How Single Replacements Change an Antibody's Predicted Grip on a Pullulanase Fragment

The target is pullulanase from Paenibacillus, a starch-processing enzyme; the sequence used may be only one domain of it. All structures and binding effects described here are computed, and none has been measured.

Target sequence: MEFDYCELELHEPSGLLQISVGCRFVDEPNELYVIVLDAGEDGAVNRLQLMFNGMDCRYAFKAEESEAVLQYVRTSIAETEYASWFKNSLIYYDDNKK

The binder is an antibody Fv, with a heavy chain (HC) and a light chain (LC), each numbered sequentially from its first residue.

Starting design, the first template: VH: DVQLQESGPGLVKPSQSLSLTCSVTGYSITGRRWWNWIRQFPGNKLEWMGYIFNRGTIYYNPSLKNRVSITRDTSKNQFFLKLNSVTAEDTARYYCTRQYNGLDYWGQGTLVTVSA VL: DIVMTQSQKFMSTSVGDRVSITCKASQNIGNYLAWYQQKPGQSPKLLIYSASSRYTGVPDRFTGSGSGTDFTLTINNMKSEDLADYFCQQLRSTPLTFGAGTKLELK

Predicted complex (target, then binder):
């Protein structure tokens, strides 16, 4: 899983930061996937979803994949006006693991 | 409320270019959605022409052989279709669509006739 | 290109019937399939995405089933407003190809 870009857009009605991470898998180098995340000002991530051709892949992220995505997002956010929102506190809570 | 509306000339002469505008209200075209052009021929056959995604990533139907281009103006929340070197076989109703778990919003479509 | 085949171009049906429309992909597309309804003079409307998920506002008499290569749209208790063209579309691989459509007609 290799990351191509991270894009941010504030969704003013919800107050959530909408995050798009372009990514590619090594065995599919010509296929661009998109990981979508929603983050609150407290750094809580409440969506982590893999999309392909505008369709939810229903992908189950491994723990190391989730952390790699969040680390890439933290690095990308650090250069934006949203850097103070998170202070390296971006955390995805997967309710299905409880 | 998300709305898409196609606009452009309804009649184009052979060998010229077809140019259409999709005007979008109620959602940003730089958001987390895929923006498509679809055409429907006489006889109801649907053909996907291409999409543009939030940062400007574009995929085209290879059957269109580089005749097609999709561009956008994010300040006007519009995206565009250009189809070069048209023939009578390009006569169709052209739709712009939004895609998120399928093509969930469609414009009403605009008929483009290619005729001498 | 992935070819989507709807083998029935026309289907005659009656109000109250159970109707099944089939769509076959030329290769495995998993669940990356959508169904659309198009009434005369209107744009297509999304009914089903991910093979079996109903889009918002779609009546529960519409059900999608199948995965891989063989897919079915079923209309239970057919109503007169369901007379339309129905198209499948694969979203597994660009170009995002459509089936040729199935027209439901009375009788």
């Amino acid at each position: 899983m290799e990351f191509d870009y991270c894009e941010l857009e504030l969704h003013e009605p919800s107050g959530l930061l909408q995050i798009s991470v372009g990514c590619r898998f090594v065995d599919e180098p010509n296929e661009l996937y998109v990981i979508v995340l929603d983050a609150g000002e407290d750094g809580a991530v409440n969506r982590l979803q893999l999309m392909f051709n505008g369709m939810d892949c229903r992908y189950a992220f491994k723990a190391e994949e989730s952390e790699a995505v969040l680390q890439y997002v933290r690095t990308s956010i650090a250069e934006t006006e949203y850097a103070s929102w998170f202070k390296n506190s971006l955390i995805y809570y997967d309710d299905n693991k409880k | 409320d998300v709305q898409l509306q196609e606009s452009g000339p309804g009649l184009v002469k052979p060998s010229q270019s077809l140019s259409l505008t999709c005007s979008v209200t109620g959602y940003s075209i730089t958001g987390r959605r895929w923006w498509n052009w679809i055409r429907q021929f006489p006889g109801n056959k649907l053909e996907w022409m291409g999409y543009i995604f939030n940062r400007g990533t574009i995929y085209y139907n290879p059957s269109l052989k580089n005749r097609v281009s999709i561009t956008r103006d994010t300040s006007k929340n519009q995206f565009f279709l250009k189809l070069n070197s048209v023939t009578a076989e390009d006569t169709a109703r052209y739709y712009c669509t939004r895609q998120y778990n399928g093509l969930d919003y469609w414009g009403q479509g605009t008929l483009v006739t290619v005729s001498a | 290109d992935i070819v989507m085949t709807q083998s029935q171009k026309f289907m005659s049906t009656s109000v109250g019937d159970r109707v099944s429309i089939t769509c076959k992909a030329s290769q495995n597309i998993g669940n990356y399939l959508a169904w659309y309804q198009q009434k005369p003079g209107q744009s297509p409307k999304l009914l089903i995405y991910s093979a079996s998920s109903r889009y918002t506002g779609v009546p529960d008499r519409f059900t999608g089933s199948g995965s891989g290569t063989d897919f079915t749209l079923t209309i239970n208790n057919m109503k007169s407003e369901d007379l339309a063209d129905y198209f499948c579309q694969q979203l597994r691989s660009t170009p995002l190809t459509f089936g040729a459509g199935t027209k439901l007609e009375l009788k």

How does the starting design sit? In the model, HC covers most of the site. Arg32 in CDR-H1 pairs with target Asp38 and lies against Gln18 and Val36, while Trp34 covers target Met51 and Gly54. In CDR-H2, Tyr51 hydrogen-bonds to target Asn53, Phe53 meets Val34, and Arg55 pairs with Glu7. In CDR-H3, Gln99 and Asn101 hold the target loop at 53 to 56. LC closes over the same loop, with Tyr32 on target Met55 and Cys57, and Leu91 on Met55 and Asn53.

1. True or false: the HC W34I variant is predicted to bind the target less tightly than the template does. True, and by a large margin. Trp34, in CDR-H1, rests on target Met51 and Gly54. With Ile there, the model no longer gives a trustworthy placement on the target, so no new contacts can be read. A likely reason is that Ile is too small to replace the broad surface of Trp. The starting design stays as the template.

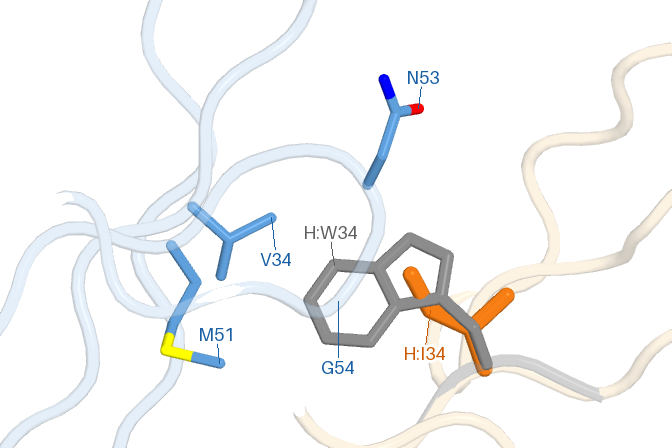
HC W34I, with the old side chain gray, the new one orange and target residues Val34, Met51, Asn53 and Gly54 blue; the variant is laid onto the earlier design's pose. Each close-up shows one of several predicted models, with close polar atoms joined by dashes; the discussion ignores those that don't recur across predictions.

2. Describe the predicted binding consequence of the LC I29V variant. None. Ile29 lies in CDR-L1 but has no lasting contact with the target, and Val29 has none either. The two side chains are both greasy and differ little in size, so a near-equal result is what one would expect. The template is unchanged.

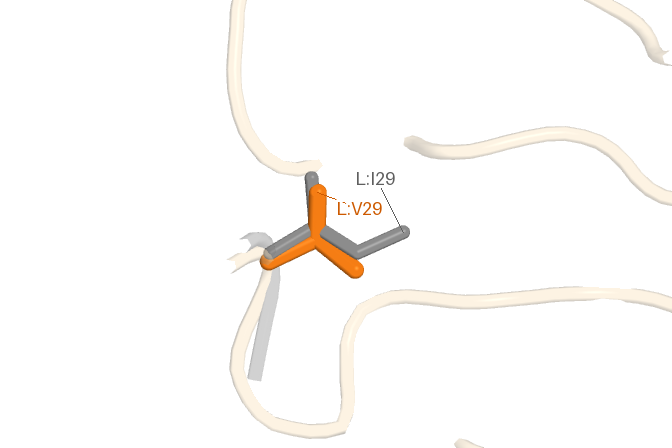
LC I29V, with no target residue close enough to be drawn.

3. Is predicted binding to the target enhanced by the HC T30S variant? No, it is essentially unaltered. Thr30, in CDR-H1, only grazes target Glu9, whereas Ser30 hydrogen-bonds to it. Elsewhere, however, HC Arg55 loses its salt bridge with target Glu7 and its packing against Tyr5. The new polar contact may simply be offset by those losses. The template stays as it was.

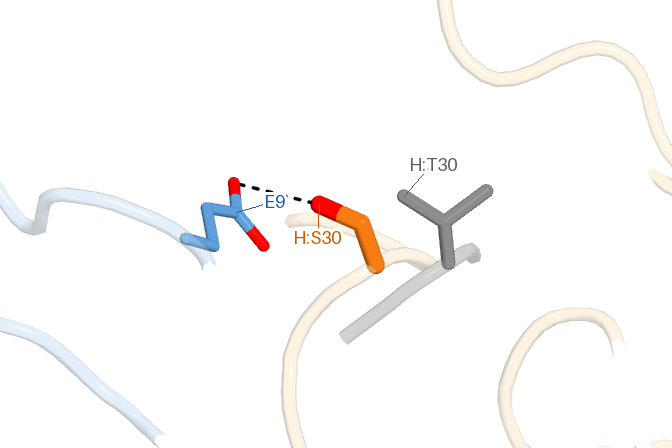
HC T30S beside target Glu9.

4. Categorise HC S28Q by its predicted effect: affinity-enhancing, affinity-reducing, or affinity-neutral. Affinity-neutral. Residue 28 sits at the edge of CDR-H1, and both Ser and the longer Gln make only marginal contact with target Glu9. LC Tyr32 also comes to rest on target Phe52, but this brings no predicted gain. The extra length seems to find no useful partner here. The template is kept.

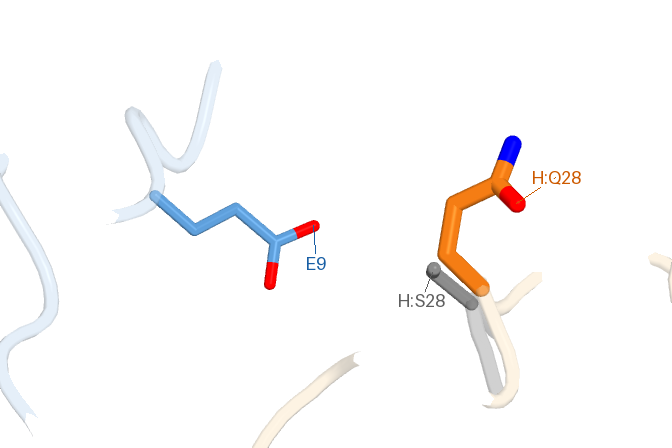
HC S28Q near target Glu9.

5. Does HC W34F improve predicted complementarity at the interface with the target? No, binding is predicted to worsen greatly. This step returns to the CDR-H1 Trp that covers target Met51 and Gly54. Phe is aromatic too, yet the model again finds no dependable placement. Since both Ile and Phe fail here, an aromatic ring alone does not seem to be enough; the larger size of Trp probably matters. Trp34 remains in the template.

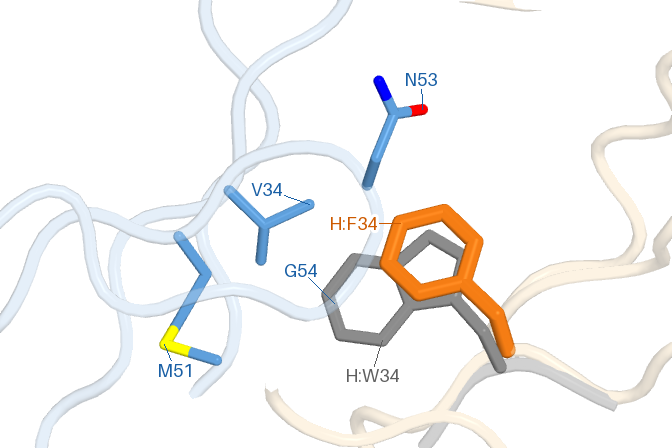
HC W34F laid onto the earlier design's pose, with target residues Val34, Met51, Asn53 and Gly54.

6. True or false: the HC Q99L variant is predicted to bind the target less tightly than the template does. False; it is predicted to bind more tightly. Gln99, in CDR-H3, hydrogen-bonds through its side chain to the backbone of target Asn53 and packs on Gly54. Leu99 gives up that hydrogen bond but keeps the packing, and HC Asn54 now also touches target Glu7. One inference is that a greasy side chain suits this spot better than a polar one that must shed water to fit. Leu99 enters the template.

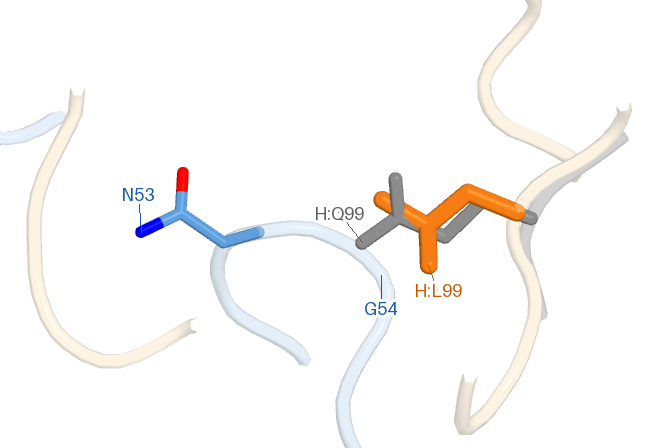
HC Q99L at target residues Asn53 and Gly54.

7. Describe the predicted binding consequence of the LC R92H variant. Decline. Arg92, in CDR-L3, makes only light contact with target Phe52 and Asn53. His92 does form a hydrogen bond from its backbone to Asn53, so the listed contacts do not explain the poorer result. Losing the full positive charge of Arg near an acidic target may contribute, but that is a guess. Arg92 stays, and the template still carries Leu99 as its only replacement.

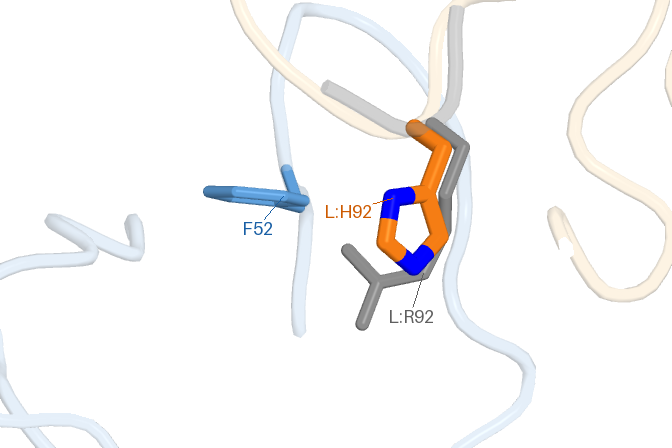
LC R92H beside target Phe52.

8. Is predicted binding to the target enhanced by the HC G56R variant? Yes, enhanced. Gly56, in CDR-H2, has no side chain and no lasting contact with the target. Arg56 forms a salt bridge with target Asp4 and packs on Tyr5. Around it, HC Thr30 now packs on Glu9 and Phe53 on Ser20, while Asn54 exchanges hydrogen bonds to Glu7 and Ser20 for one to Tyr5. A positive charge plausibly suits this acidic edge, which includes Asp4, Glu7 and Glu9. The template now holds Leu99 and Arg56.

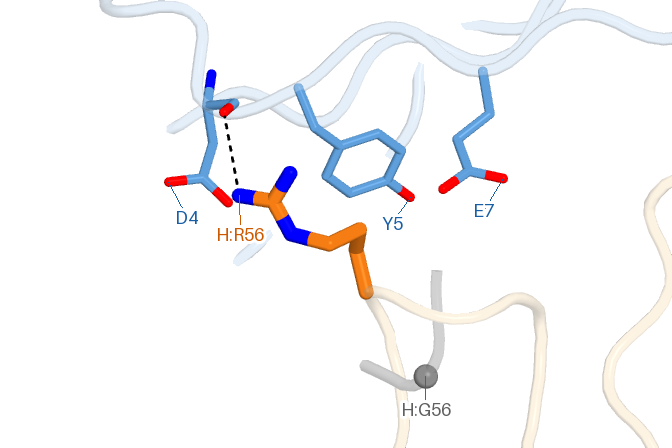
HC G56R with target residues Asp4, Tyr5 and Glu7.

9. Categorise LC S50G by its predicted effect: affinity-enhancing, affinity-reducing, or affinity-neutral. Affinity-neutral. Ser50, in CDR-L2, only brushes target Met55, and Gly50 does the same. The small polar side chain has no notable role at the interface, so removing it probably costs little. The template is unchanged.

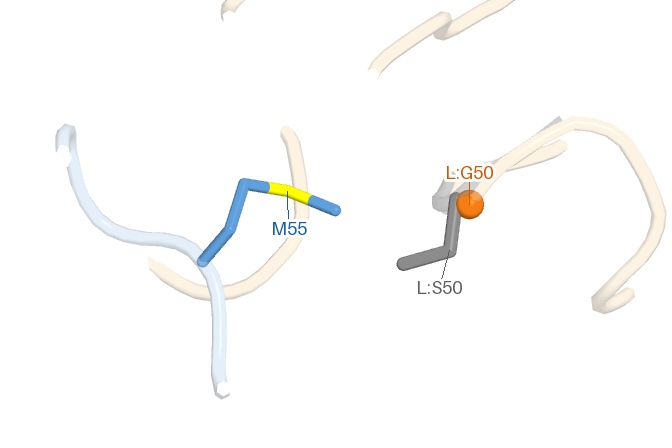
LC S50G near target Met55.

10. Does HC T30A improve predicted complementarity at the interface with the target? No, binding is predicted to be about unchanged. In the current template, Thr30 both hydrogen-bonds to and packs on target Glu9. Ala30 keeps only the packing. HC Arg72, in the framework, gains a salt bridge with Glu9, while Arg56 loses its own with Asp4 and Arg32 loses its hydrogen bond to the backbone of Leu37. These changes may roughly cancel. Thr30 stays in the template.

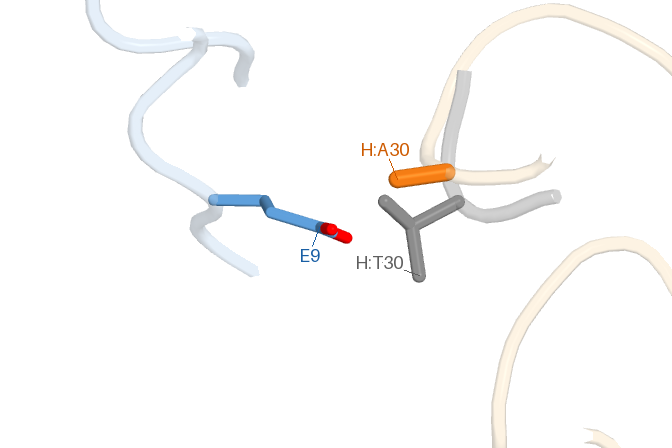
HC T30A beside target Glu9.

11. True or false: the HC Y51S variant is predicted to bind the target less tightly than the template does. True, and the predicted loss is large. Tyr51, in CDR-H2, hydrogen-bonds to target Asn53 and packs on it; Ser51 has no steady contact with the target at all. The salt bridge from HC Arg56 to Asp4 and the backbone hydrogen bond from LC Leu91 to Asn53 also disappear. Ser is probably too short to reach what Tyr reaches. The template keeps Tyr51.

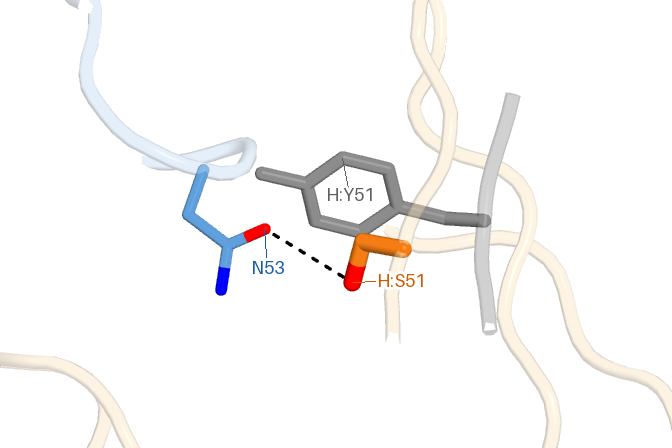
HC Y51S at target Asn53.

12. Describe the predicted binding consequence of the HC N54W variant. Decline. Asn54, in CDR-H2, hydrogen-bonds to target Tyr5 and packs on Tyr5 and Glu7. Trp54 spreads over Glu7, Leu8 and Ser20 instead, but the hydrogen bond goes, along with the salt bridge from HC Arg56 to Asp4, the packing of Thr30 on Glu9 and a hydrogen bond from Tyr100 to Gln49. The bulky ring probably disturbs its neighbors more than its own contacts repay. Asn54 remains.

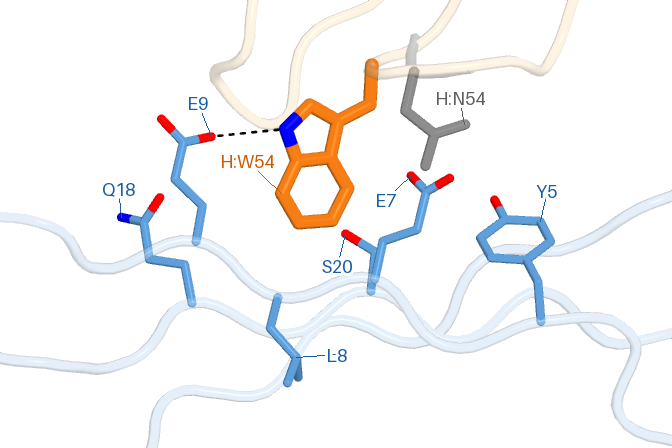
HC N54W among target residues Tyr5, Glu7, Leu8, Glu9, Gln18 and Ser20.

13. Is predicted binding to the target enhanced by the LC L91S variant? No, it is essentially unaltered. Leu91, in CDR-L3, hydrogen-bonds to target Asn53 through its backbone and packs on Met55. Ser91 keeps both contacts. Because the hydrogen bond comes from the backbone, it need not depend on the side chain, which may be why the swap is tolerated. The template is kept.

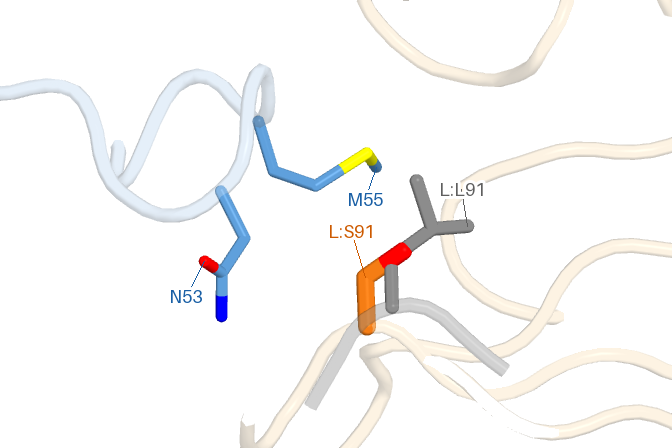
LC L91S with target residues Asn53 and Met55.

14. Categorise LC L91Y by its predicted effect: affinity-enhancing, affinity-reducing, or affinity-neutral. Affinity-neutral. At the same CDR-L3 position, Tyr91 also retains the backbone hydrogen bond to target Asn53 and the packing on Met55. HC Trp34 and Leu99 gain packing on Asn53, but HC Thr30 loses its hydrogen bond to Glu9 and Phe53 its contact with Ser20. The added size appears to bring no net benefit. Leu91 stays for now.

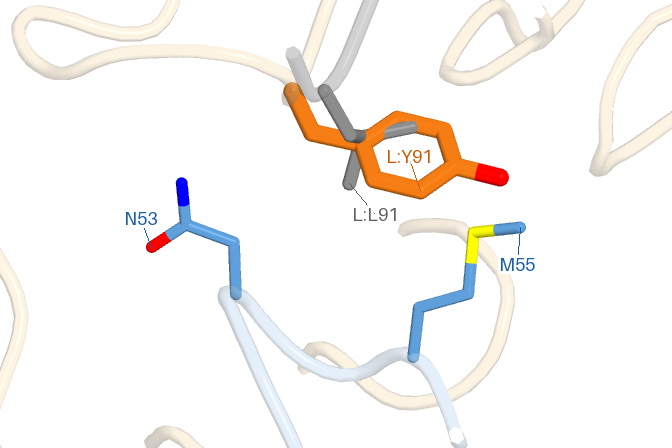
LC L91Y with target residues Asn53 and Met55.

15. Does LC L91H improve predicted complementarity at the interface with the target? Yes, binding is predicted to improve. His91 preserves the backbone hydrogen bond to target Asn53 and the packing on Met55, and its side chain adds a hydrogen bond to the backbone of Asn53. Neither Ser nor Tyr makes that extra bond here, so it is a plausible source of the gain. The benefit comes even though HC Arg32 and Arg33 now lie near the like-charged target Arg47. The template now holds HC Leu99, HC Arg56 and LC His91.

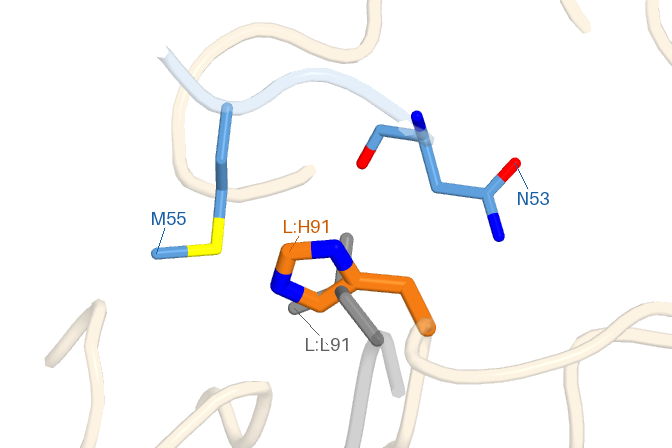
LC L91H with target residues Asn53 and Met55.

16. True or false: the LC T94S variant is predicted to bind the target less tightly than the template does. False; binding is predicted to be roughly equal. Thr94, in CDR-L3, has only slight contact with target Asn53, and so has Ser94. The two side chains are similar in size and polarity, which fits the result. HC Arg33 also moves out of the range of target Arg47, with no clear predicted benefit. The template is unchanged.

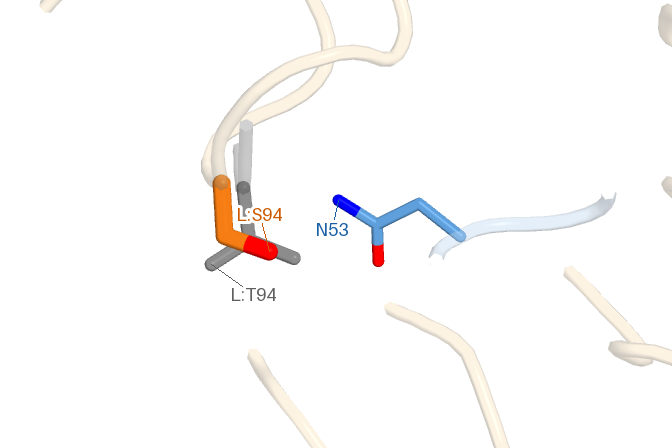
LC T94S near target Asn53.

17. Describe the predicted binding consequence of the HC L99Y variant. Decline. Leu99, in CDR-H3, packs on target Asn53 and Gly54, but Tyr99 packs only on Gly54. LC Arg92 also loses its backbone hydrogen bond to Asn53. Tyr is larger and more polar than Leu, and probably fits this spot less well. Leu99 stays.

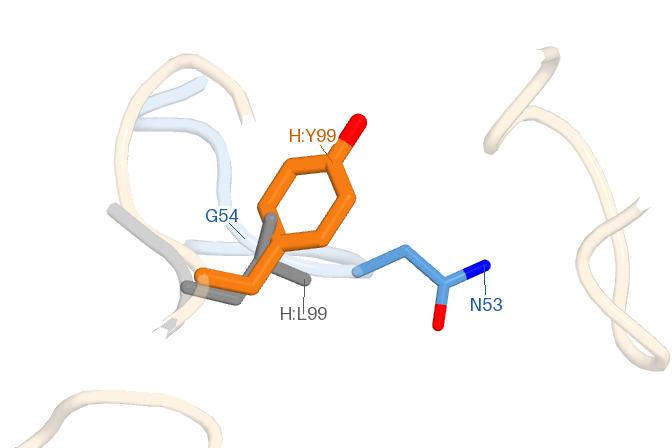
HC L99Y with target residues Asn53 and Gly54.

Which design is best overall? It is the template from step 15, carrying HC Q99L, HC G56R and LC L91H, and it is predicted to bind far better than the starting design.

Best design: VH: DVQLQESGPGLVKPSQSLSLTCSVTGYSITGRRWWNWIRQFPGNKLEWMGYIFNRRTIYYNPSLKNRVSITRDTSKNQFFLKLNSVTAEDTARYYCTRLYNGLDYWGQGTLVTVSA VL: DIVMTQSQKFMSTSVGDRVSITCKASQNIGNYLAWYQQKPGQSPKLLIYSASSRYTGVPDRFTGSGSGTDFTLTINNMKSEDLADYFCQQHRSTPLTFGAGTKLELK

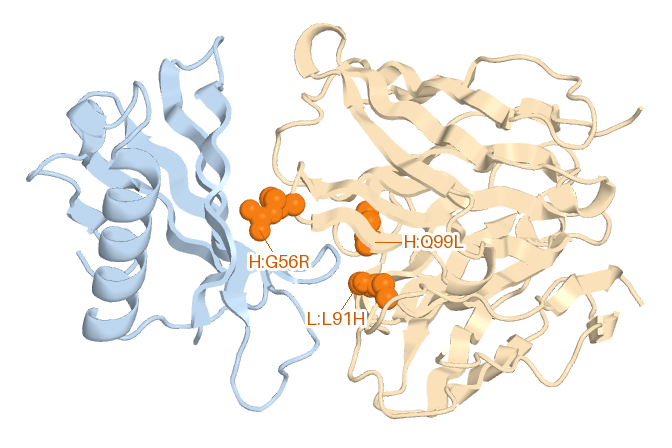
The whole final complex, with the target pale blue, the binder pale orange and the side chains that differ from the start shown as orange spheres.

What does this target want from a binder? The predictions favor large aromatic side chains at two HC positions: Trp34 over target Met51 and Gly54, where neither Ile nor Phe will do, and Tyr51 at Asn53, where Ser fails. At HC 99 they favor a mid-sized greasy Leu over polar Gln or bulkier Tyr. Near the acidic edge of Asp4, Glu7 and Glu9, they favor positive charge: Arg56 helps, although its salt bridge with Asp4 is absent from the final model, where it packs on Tyr5 and Glu7. HC Arg32 and Arg55 pair with Asp38 and Glu7 there, but neither was tested by replacement. At LC 91, His is favored for its side-chain hydrogen bond to Asn53, while Leu, Ser and Tyr are predicted to be about equal to one another.

What is best avoided? The predictions count against shrinking HC Trp34 or Tyr51, placing Trp at HC 54, and swapping LC Arg92 for His, though the reason for that last result is unclear. HC 28 and 30 and LC 29, 50 and 94 tolerate the small changes tried, so they offer freedom more than affinity.